Mutating a nanobody against the copper chaperone CopZ

The nanobody covered a patch of Veillonella CopZ made of two helices and the loop and strand that follow the first of them. The patch combined small and nonpolar side chains with acidic residues on one helix and a lysine on the other.

The target sequence was: MCKDCGCGEDNGVVTKVFTVPGMMCSNCKETVEDASLGLPGVLSAEVDLPEKTATVSFDPAKVSVETITTAIEKTGFEVASVADGVHKHSHGLMGTLKRLFK

The starting nanobody was: QVQLVESGGSLVQPGGSLRLSCAASGRTDSLANMGWFRQAPGKEREFVAAIILSIDLTNYADSAKGRFTLSRDNTKNTVYLQMNSLKPDDTAVYYCAAHERGSGYRTIENPDYWGQGTQVTVSS

Here is the predicted structure of the unmutated complex.
Amino acid sequence: MCKDCGCGEDNGVVTKVFTVPGMMCSNCKETVEDASLGLPGVLSAEVDLPEKTATVSFDPAKVSVETITTAIEKTGFEVASVADGVHKHSHGLMGTLKRLFK
Amino acid sequence: QVQLVESGGSLVQPGGSLRLSCAASGRTDSLANMGWFRQAPGKEREFVAAIILSIDLTNYADSAKGRFTLSRDNTKNTVYLQMNSLKPDDTAVYYCAAHERGSGYRTIENPDYWGQGTQVTVSS
Repeated sequence: MCKDCGCGEDNGVVTKVFTVPGMMCSNCKETVEDASLGLPGVLSAEVDLPEKTATVSFDPAKVSVETITTAIEKTGFEVASVADGVHKHSHGLMGTLKRLFK
Repeated sequence: QVQLVESGGSLVQPGGSLRLSCAASGRTDSLANMGWFRQAPGKEREFVAAIILSIDLTNYADSAKGRFTLSRDNTKNTVYLQMNSLKPDDTAVYYCAAHERGSGYRTIENPDYWGQGTQVTVSS
């Protein structure tokens, strides 16, 4: 059960970022996204080809990180790491400013 | 642009077995997955099983695990649902369903294509 800790009404959704360094093309992107989206419990899957990542949001009661990793690896690409994620479209302006000052 | 045709629905006794078939035609190379849903009288349509075509990975609803087996024949663009140990609760219209690659709504519960359905009745 979720106590009132500031969680949104979509609580129970987990987002993970899978690093998949072998993805090189738009067909690889579609294949990994489709494999992830075909699992019951996956709500979204978005590949960022330049970063070689797949960001997957899912219901942890229905599907696990291990299951998602297995599906991605069955497409022929190794999952090198998995990290906690947030939705990818954060403030683009702040990201741009960080690059300019670094 | 893809058509799905189910067959194999029948009346069977409890404990019996039945195999459903779903043949896909048209632009079938555009499909990401194929699978089965069912709808019992007075209930919502529910997921039964699906196969992710690119990796041959099958997923089953809890109600189907251990009793139902999804398989396919690549040469015929056909998927099969082998249903064993049937119970009266399995009585439903069974629908074949499929998702387009890289397009449309992206969850398993919202397919892009539906068949017309085939009736399975398990009499007690």

All structures and binding changes described here came from computational modelling of the interface, and none was measured. Residues are numbered sequentially along each chain, without an antibody numbering scheme. Each mutant was made from, and compared with, the best design up to that point, called the template.

In the starting model, the binder's CDR2 lay across the two helices, with I52 against target A35, G38 and L39, and I55 and L57 near target A71 and K74. Binder F47, N59 and I108 surrounded the target's loop residue P40. Binder A32, in CDR1, rested on target D34, while CDR3 stretched from target N27 and E30 to L43.

The predicted binding call for T107H, in CDR3, was a loss. The binder's threonine had packed against L43 on a target strand, whereas the histidine only grazed L43 and the target's F101. The pose shifted, giving binder G104 a backbone hydrogen bond with target A45 and setting binder Y105 against target S44, but binder R101 lost its hydrogen bond to target N27. The larger, polar ring may have fitted poorly where the compact threonine had sat. The starting design remained the template.

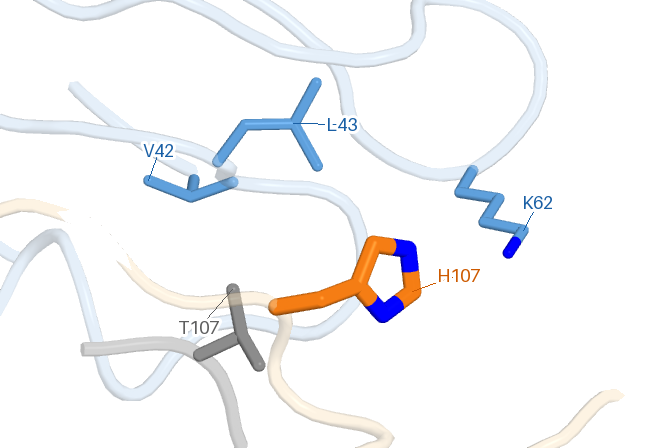
T107H beside target V42, L43 and K62, with the old side chain in gray, the new one in orange and target residues in blue. Dashes in these pictures mark polar contacts in a single prediction; the text counts only contacts that most of the models share.

Given L57M, in CDR2, predicted binding rose. The leucine had packed against A71 and K74 on the target's second helix, and the methionine kept that packing while also reaching target L39. Methionine is unbranched and flexible, which probably let it extend toward the loop without leaving the helix. The gain came even though binder R101 lost its hydrogen bond to target N27. L57M was carried forward as the new template.

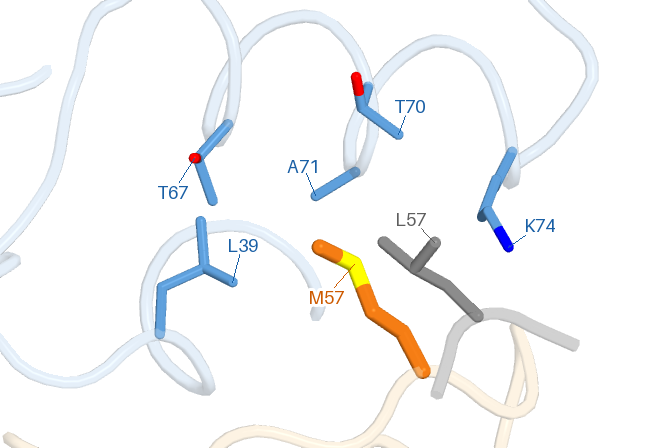
L57M with target L39, T67, T70, A71 and K74.

I55L was predicted to destabilize the complex severely. The binder's isoleucine had lain against target A71, K74 and T75, and with leucine the model found no reliable placement for the nanobody. The two side chains are equal in size and similarly nonpolar, but isoleucine branches right next to the backbone and leucine one carbon farther out. That suggested a site sensitive to shape, although there were no trustworthy new contacts to confirm it. The template kept I55.

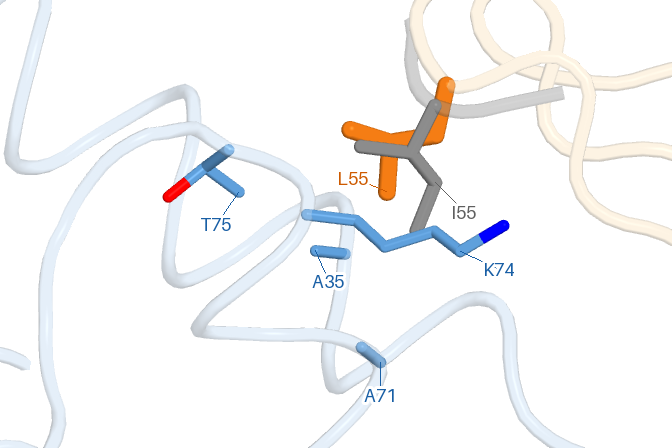
I55L with target A35, A71, K74 and T75.

The computed effect of R101H on binding was negative. This CDR3 arginine had formed a salt bridge with target E30. The histidine merely packed against E30 and hydrogen-bonded to target D34, while the backbone of neighbouring binder G102 lost its hydrogen bonds to both acids. A shorter, mostly uncharged ring was probably a poorer partner for this acidic stretch of helix, and it may also have disturbed the adjacent backbone. The mutation was dropped.

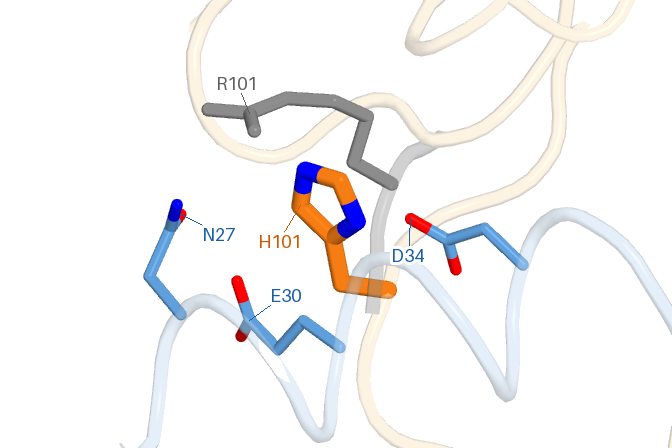
R101H with target N27, E30 and D34.

For I108L, the modelled binding call was an improvement over the template. The CDR3 isoleucine had packed on target G38 and P40, but the leucine packed on P40 alone, and the backbone hydrogen bond from binder G102 to target E30 disappeared. The contacts therefore did not explain the gain. Leucine may simply have sat more comfortably against the target's loop. I108L joined L57M in the template.

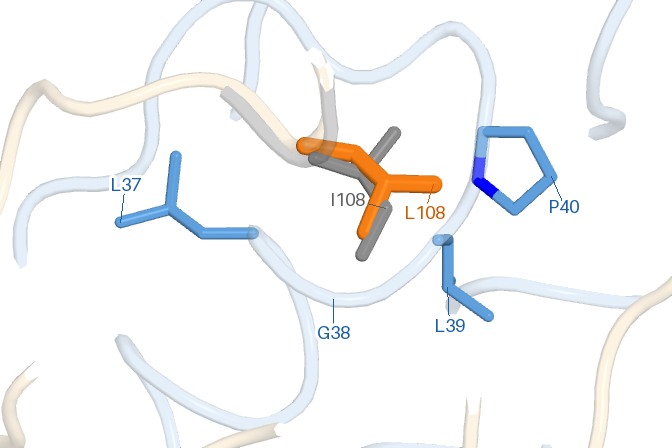
I108L with target L37, G38, L39 and P40.

If G102L+R106T+L108N were made, binding would probably be badly compromised, according to the model. In the template's CDR3, G102 had bonded through its backbone to target D34, R106 had brushed target L37, and L108 had packed on target P40. The mutant had no dependable pose. Bulk at position 102 could have crowded the helix, and a polar amide at 108 could have been ill suited to the proline ring, but no single mutation could be blamed. None was kept.

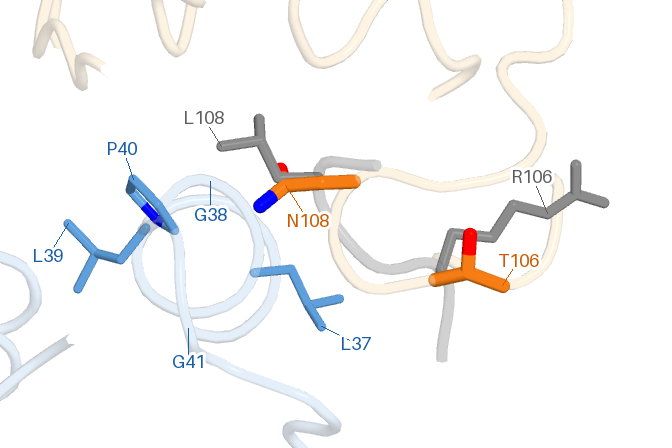
The L108N and R106T mutations with target L37, G38, L39, P40 and G41.

The predicted call for H99S+E100R+Y105K was a gain. Binder positions 99 and 100 made no lasting contact with the target before or after. Binder Y105 had lightly touched target L37 and E46, and the lysine only skimmed L37. The new interactions appeared elsewhere in CDR3: G102 regained its backbone hydrogen bond to target E30, and L108 packed on target G38 and formed a backbone-to-backbone hydrogen bond with target L37. The mutations may have reshaped the loop, or their added positive charge may have suited the nearby acids. Their contributions could not be separated, and all three entered the template.

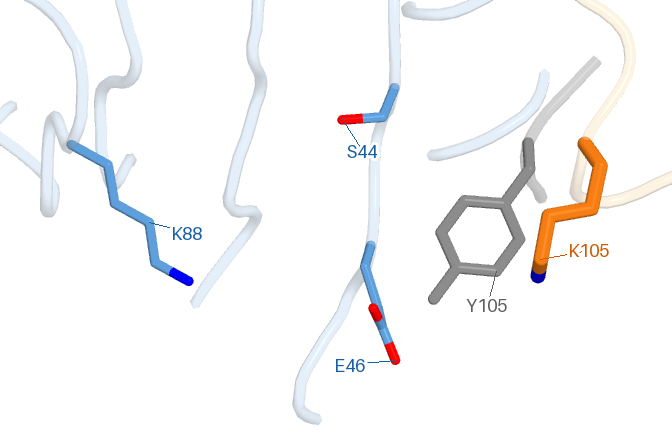
The Y105K mutation with target S44, E46 and K88.

With I52L, predicted binding dropped sharply. This CDR2 isoleucine had nestled against target A35, G38 and L39, where the first helix runs into the loop, and the leucine mutant could not be placed with confidence. Alanine and glycine let a partner come very close to the backbone, so even moving a methyl group may have spoiled the fit. As at position 55, a swap that looked conservative was poorly tolerated, and the template was unchanged.

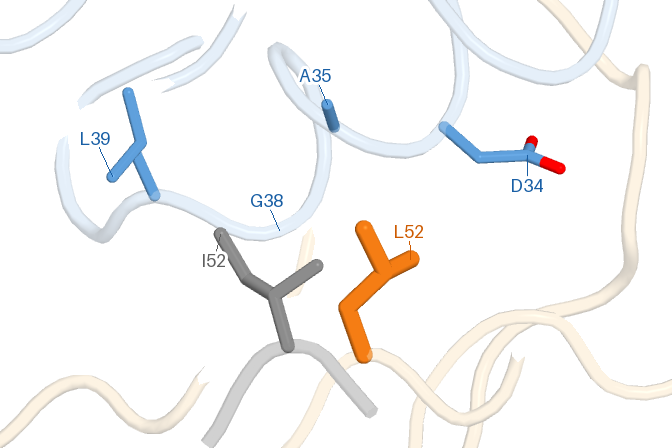
I52L with target D34, A35, G38 and L39.

The modelled outcome of N59L was a strongly destabilized complex. The CDR2 asparagine had packed against target P40, and leucine left the binder without a credible pose. A nonpolar side chain might seem a natural partner for proline, but asparagine's amide is flat and can hydrogen-bond, whereas leucine's tip is bulkier and cannot. Either difference could have mattered, and the contacts did not say which. N59 stayed.

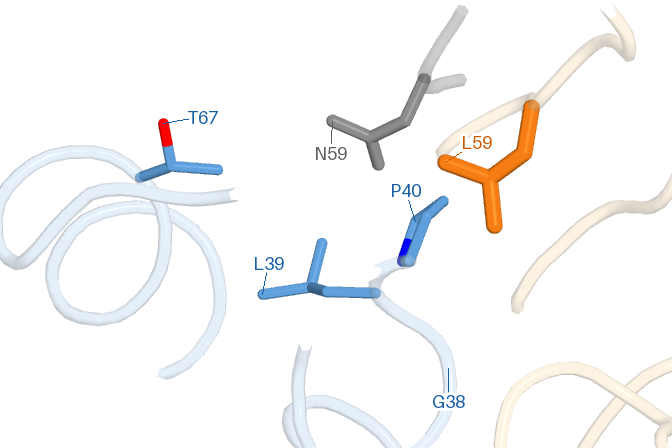
N59L with target G38, L39, P40 and T67.

The predicted effect of R101K was essentially neutral. In this template the binder's arginine only grazed target E30 and D34, and lysine did the same. The backbone hydrogen bond from binder G102 to target E30 was lost at no evident cost. Together with the earlier histidine mutant, this suggested that a flexible, positive side chain suited the position, though the two tests used different templates. The arginine was retained.

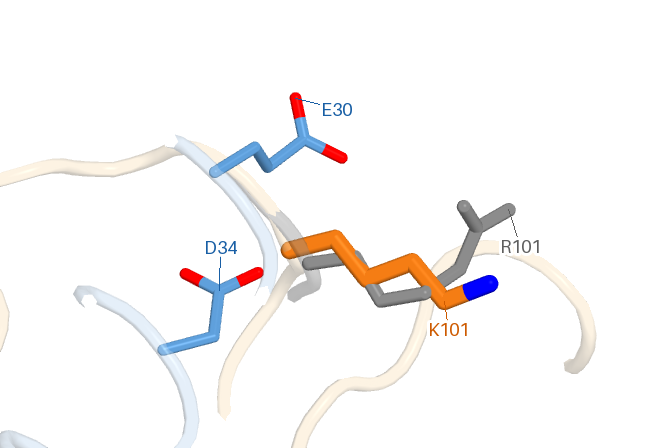
R101K with target E30 and D34.

S103N left the computed binding call about level with the template. The CDR3 serine had made only glancing contact with target D34, and the asparagine had no persistent contact at all. The position apparently lay at the margin of the interface, where one small polar residue could replace another. The mutation was not adopted.

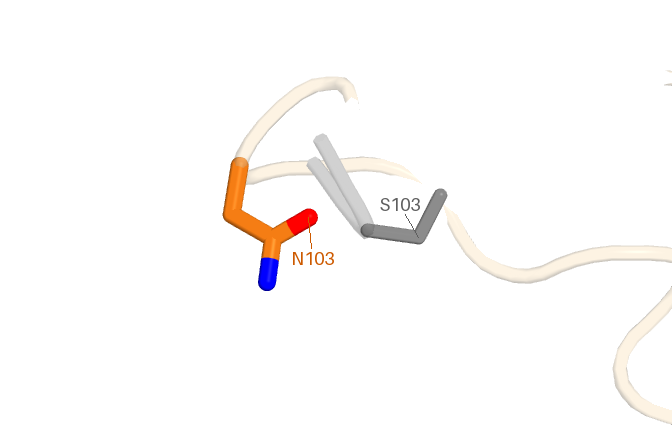
S103N, with the old binder laid onto the new pose and no target residue close enough to be drawn.

If G104R were made, binding would be expected to remain much the same. The binder's glycine had lain loosely beside target L37 and A45, and the arginine found no steady partner on the target. Its long side chain presumably pointed into solvent, so that neither its bulk nor its charge counted for much. The template kept G104.

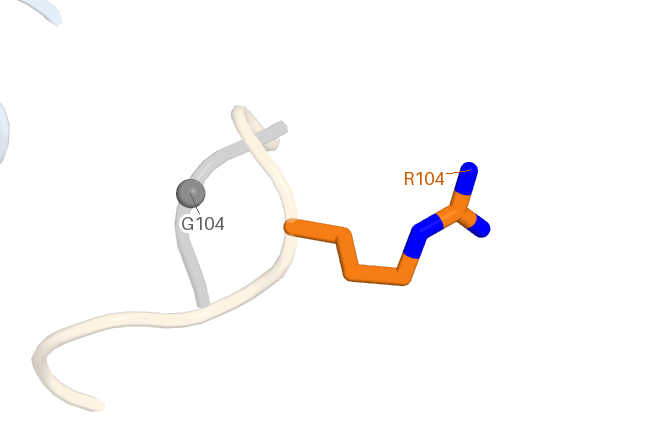
G104R, with no target residue close enough to be drawn.

The predicted call for L108F was a large loss. In this template the binder's leucine packed on target G38, L39 and P40 and shared a backbone hydrogen bond with target L37. Phenylalanine kept only the packing on P40. The rigid ring was probably too large to settle against the loop and held the binder's backbone away from the target. Since leucine had also outperformed isoleucine, the site seemed to select for shape as well as nonpolar character. L108 stayed.

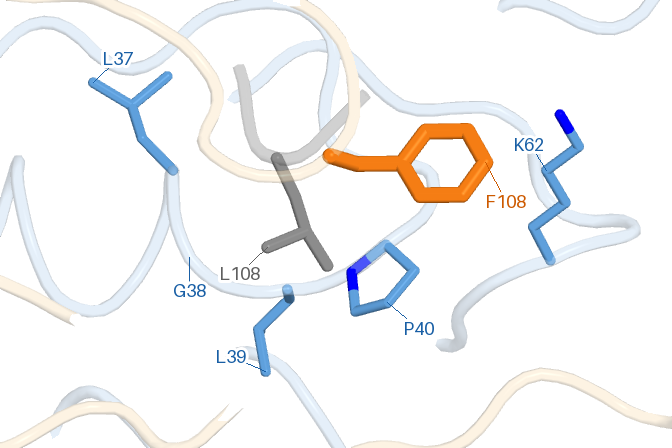
L108F with target L37, G38, L39, P40 and K62.

Given M57I+N59Y+G102Y, predicted binding fell steeply. Binder M57 had spanned target L39, A71 and K74, N59 had rested on target P40, and the G102 backbone had bonded to target E30 and D34. No convincing pose remained. Two tyrosines in place of small residues could have caused crowding, and isoleucine may have lacked methionine's reach. The result agreed with the sensitivity already seen at position 59 but isolated no cause, and the set was discarded.

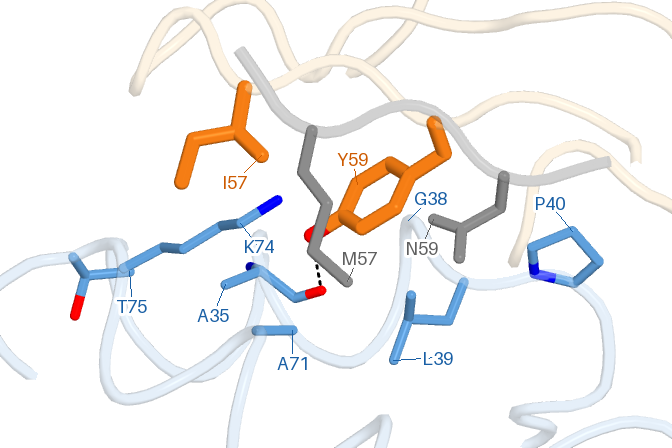
The N59Y and M57I mutations with target A35, G38, L39, P40, A71, K74 and T75.

I55E destabilized the modelled complex greatly. The binder's isoleucine had packed on target A71, K74 and T75, and the glutamate mutant gave no reliable pose. Glutamate might in principle pair with K74, but much of a lysine side chain is hydrocarbon, and the isoleucine had probably been using it as a packing surface. Burying a charge there would be costly. Since leucine had also failed, the site appeared to need isoleucine's shape as well as its nonpolar character, and I55 was kept.

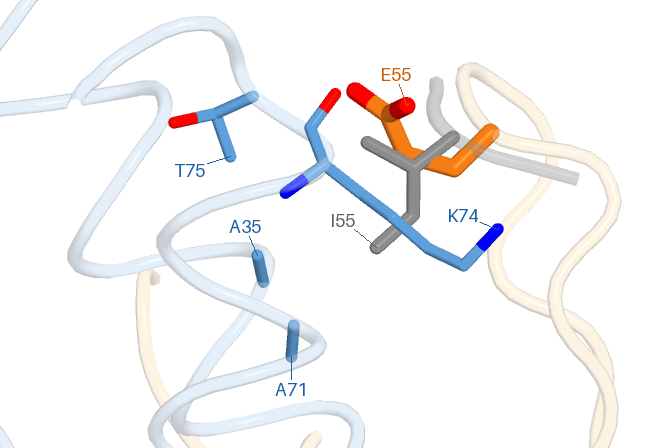
I55E, with the mutant laid onto the earlier design's pose, beside target A35, A71, K74 and T75.

The computed effect of I55A+S103G+L108M on binding was strongly negative. Alanine at binder position 55 still met target K74 but no longer reached A71 or T75, and glycine at 103 gave up the serine's slight contact with target D34. Methionine at 108 only brushed target L37 and G38, losing the leucine's packing and backbone hydrogen bond. Binder G102 also lost its bond to target E30. Loosening both nonpolar anchors was a plausible cause, though the shares of the three mutations were unknown. The template was unchanged.

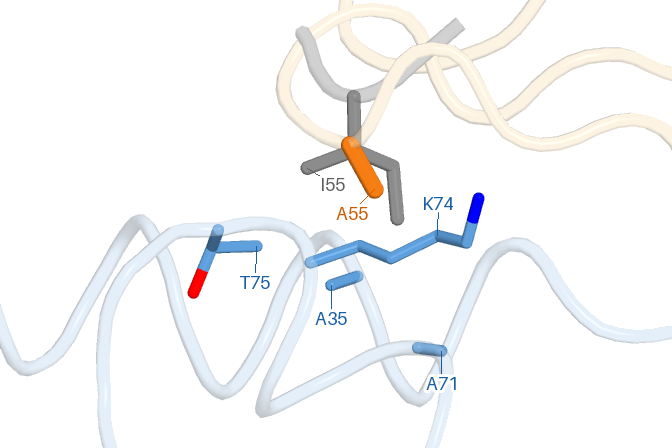
The I55A mutation with target A35, A71, K74 and T75.

For G102A, the predicted binding call was roughly unchanged. The binder's glycine had made backbone hydrogen bonds to target E30 and D34, while alanine kept the bond to D34 and packed against E30 instead. Binder K105 now packed on target L37 and formed a salt bridge with target E33, but it also came close to the like charge of target K29. These changes may have cancelled out. A methyl group evidently fitted at position 102, but it brought no clear benefit and was not kept.

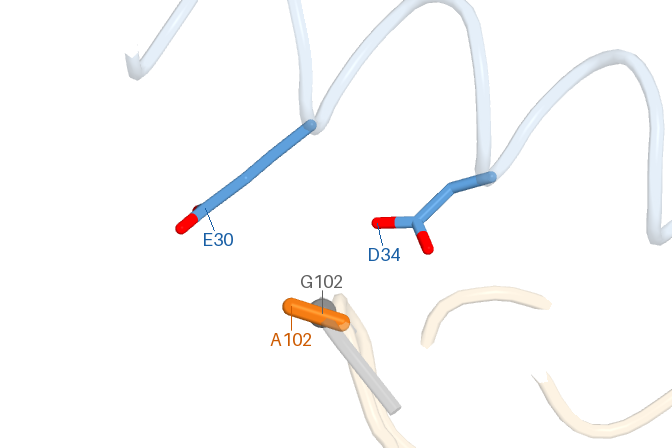
G102A with target E30 and D34.

The best design overall carried L57M+H99S+E100R+Y105K+I108L. It was predicted to bind far better than the starting nanobody, with a confidently modelled interface that also included a hydrogen bond from binder E109 to the backbone of target G41.

Its sequence was: QVQLVESGGSLVQPGGSLRLSCAASGRTDSLANMGWFRQAPGKEREFVAAIILSIDMTNYADSAKGRFTLSRDNTKNTVYLQMNSLKPDDTAVYYCAASRRGSGKRTLENPDYWGQGTQVTVSS

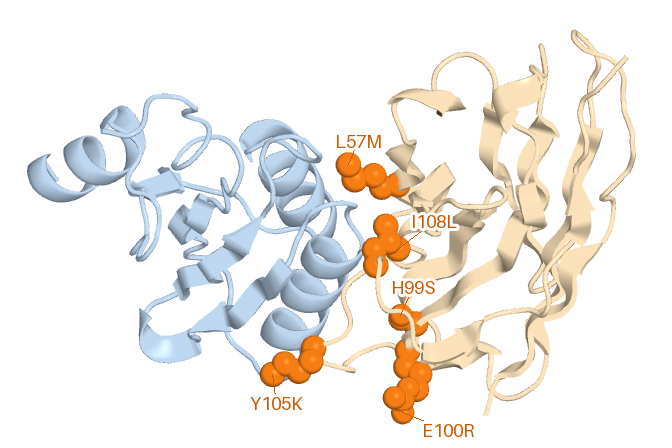
The whole final complex, with the target in pale blue, the binder in pale orange and the side chains that differ from the start as orange spheres.

On this target, the predictions favored closely fitted, medium-sized nonpolar side chains at the core of the interface. The binder did best with isoleucine at 52 against target A35, G38 and L39, isoleucine at 55 against target A71, K74 and T75, and methionine at 57 reaching from that helix to target L39. Around target P40, they favored leucine at 108 and asparagine at 59, alongside the untested framework residue F47. Threonine was preferred to histidine at 107, against target L43.

Near the target's E30 and D34, the predictions favored arginine or lysine at binder position 101 and accepted glycine or alanine at 102. The more positive CDR3 with S99, R100 and K105 was favored as a set, while positions 103 and 104 tolerated change without gain. The substitutions to avoid were leucine at 52, 55 or 59, a negative charge at 55, an aromatic ring at 108 and histidine at 101. Larger residues at 102 were suspect too, but were tried only alongside other mutations.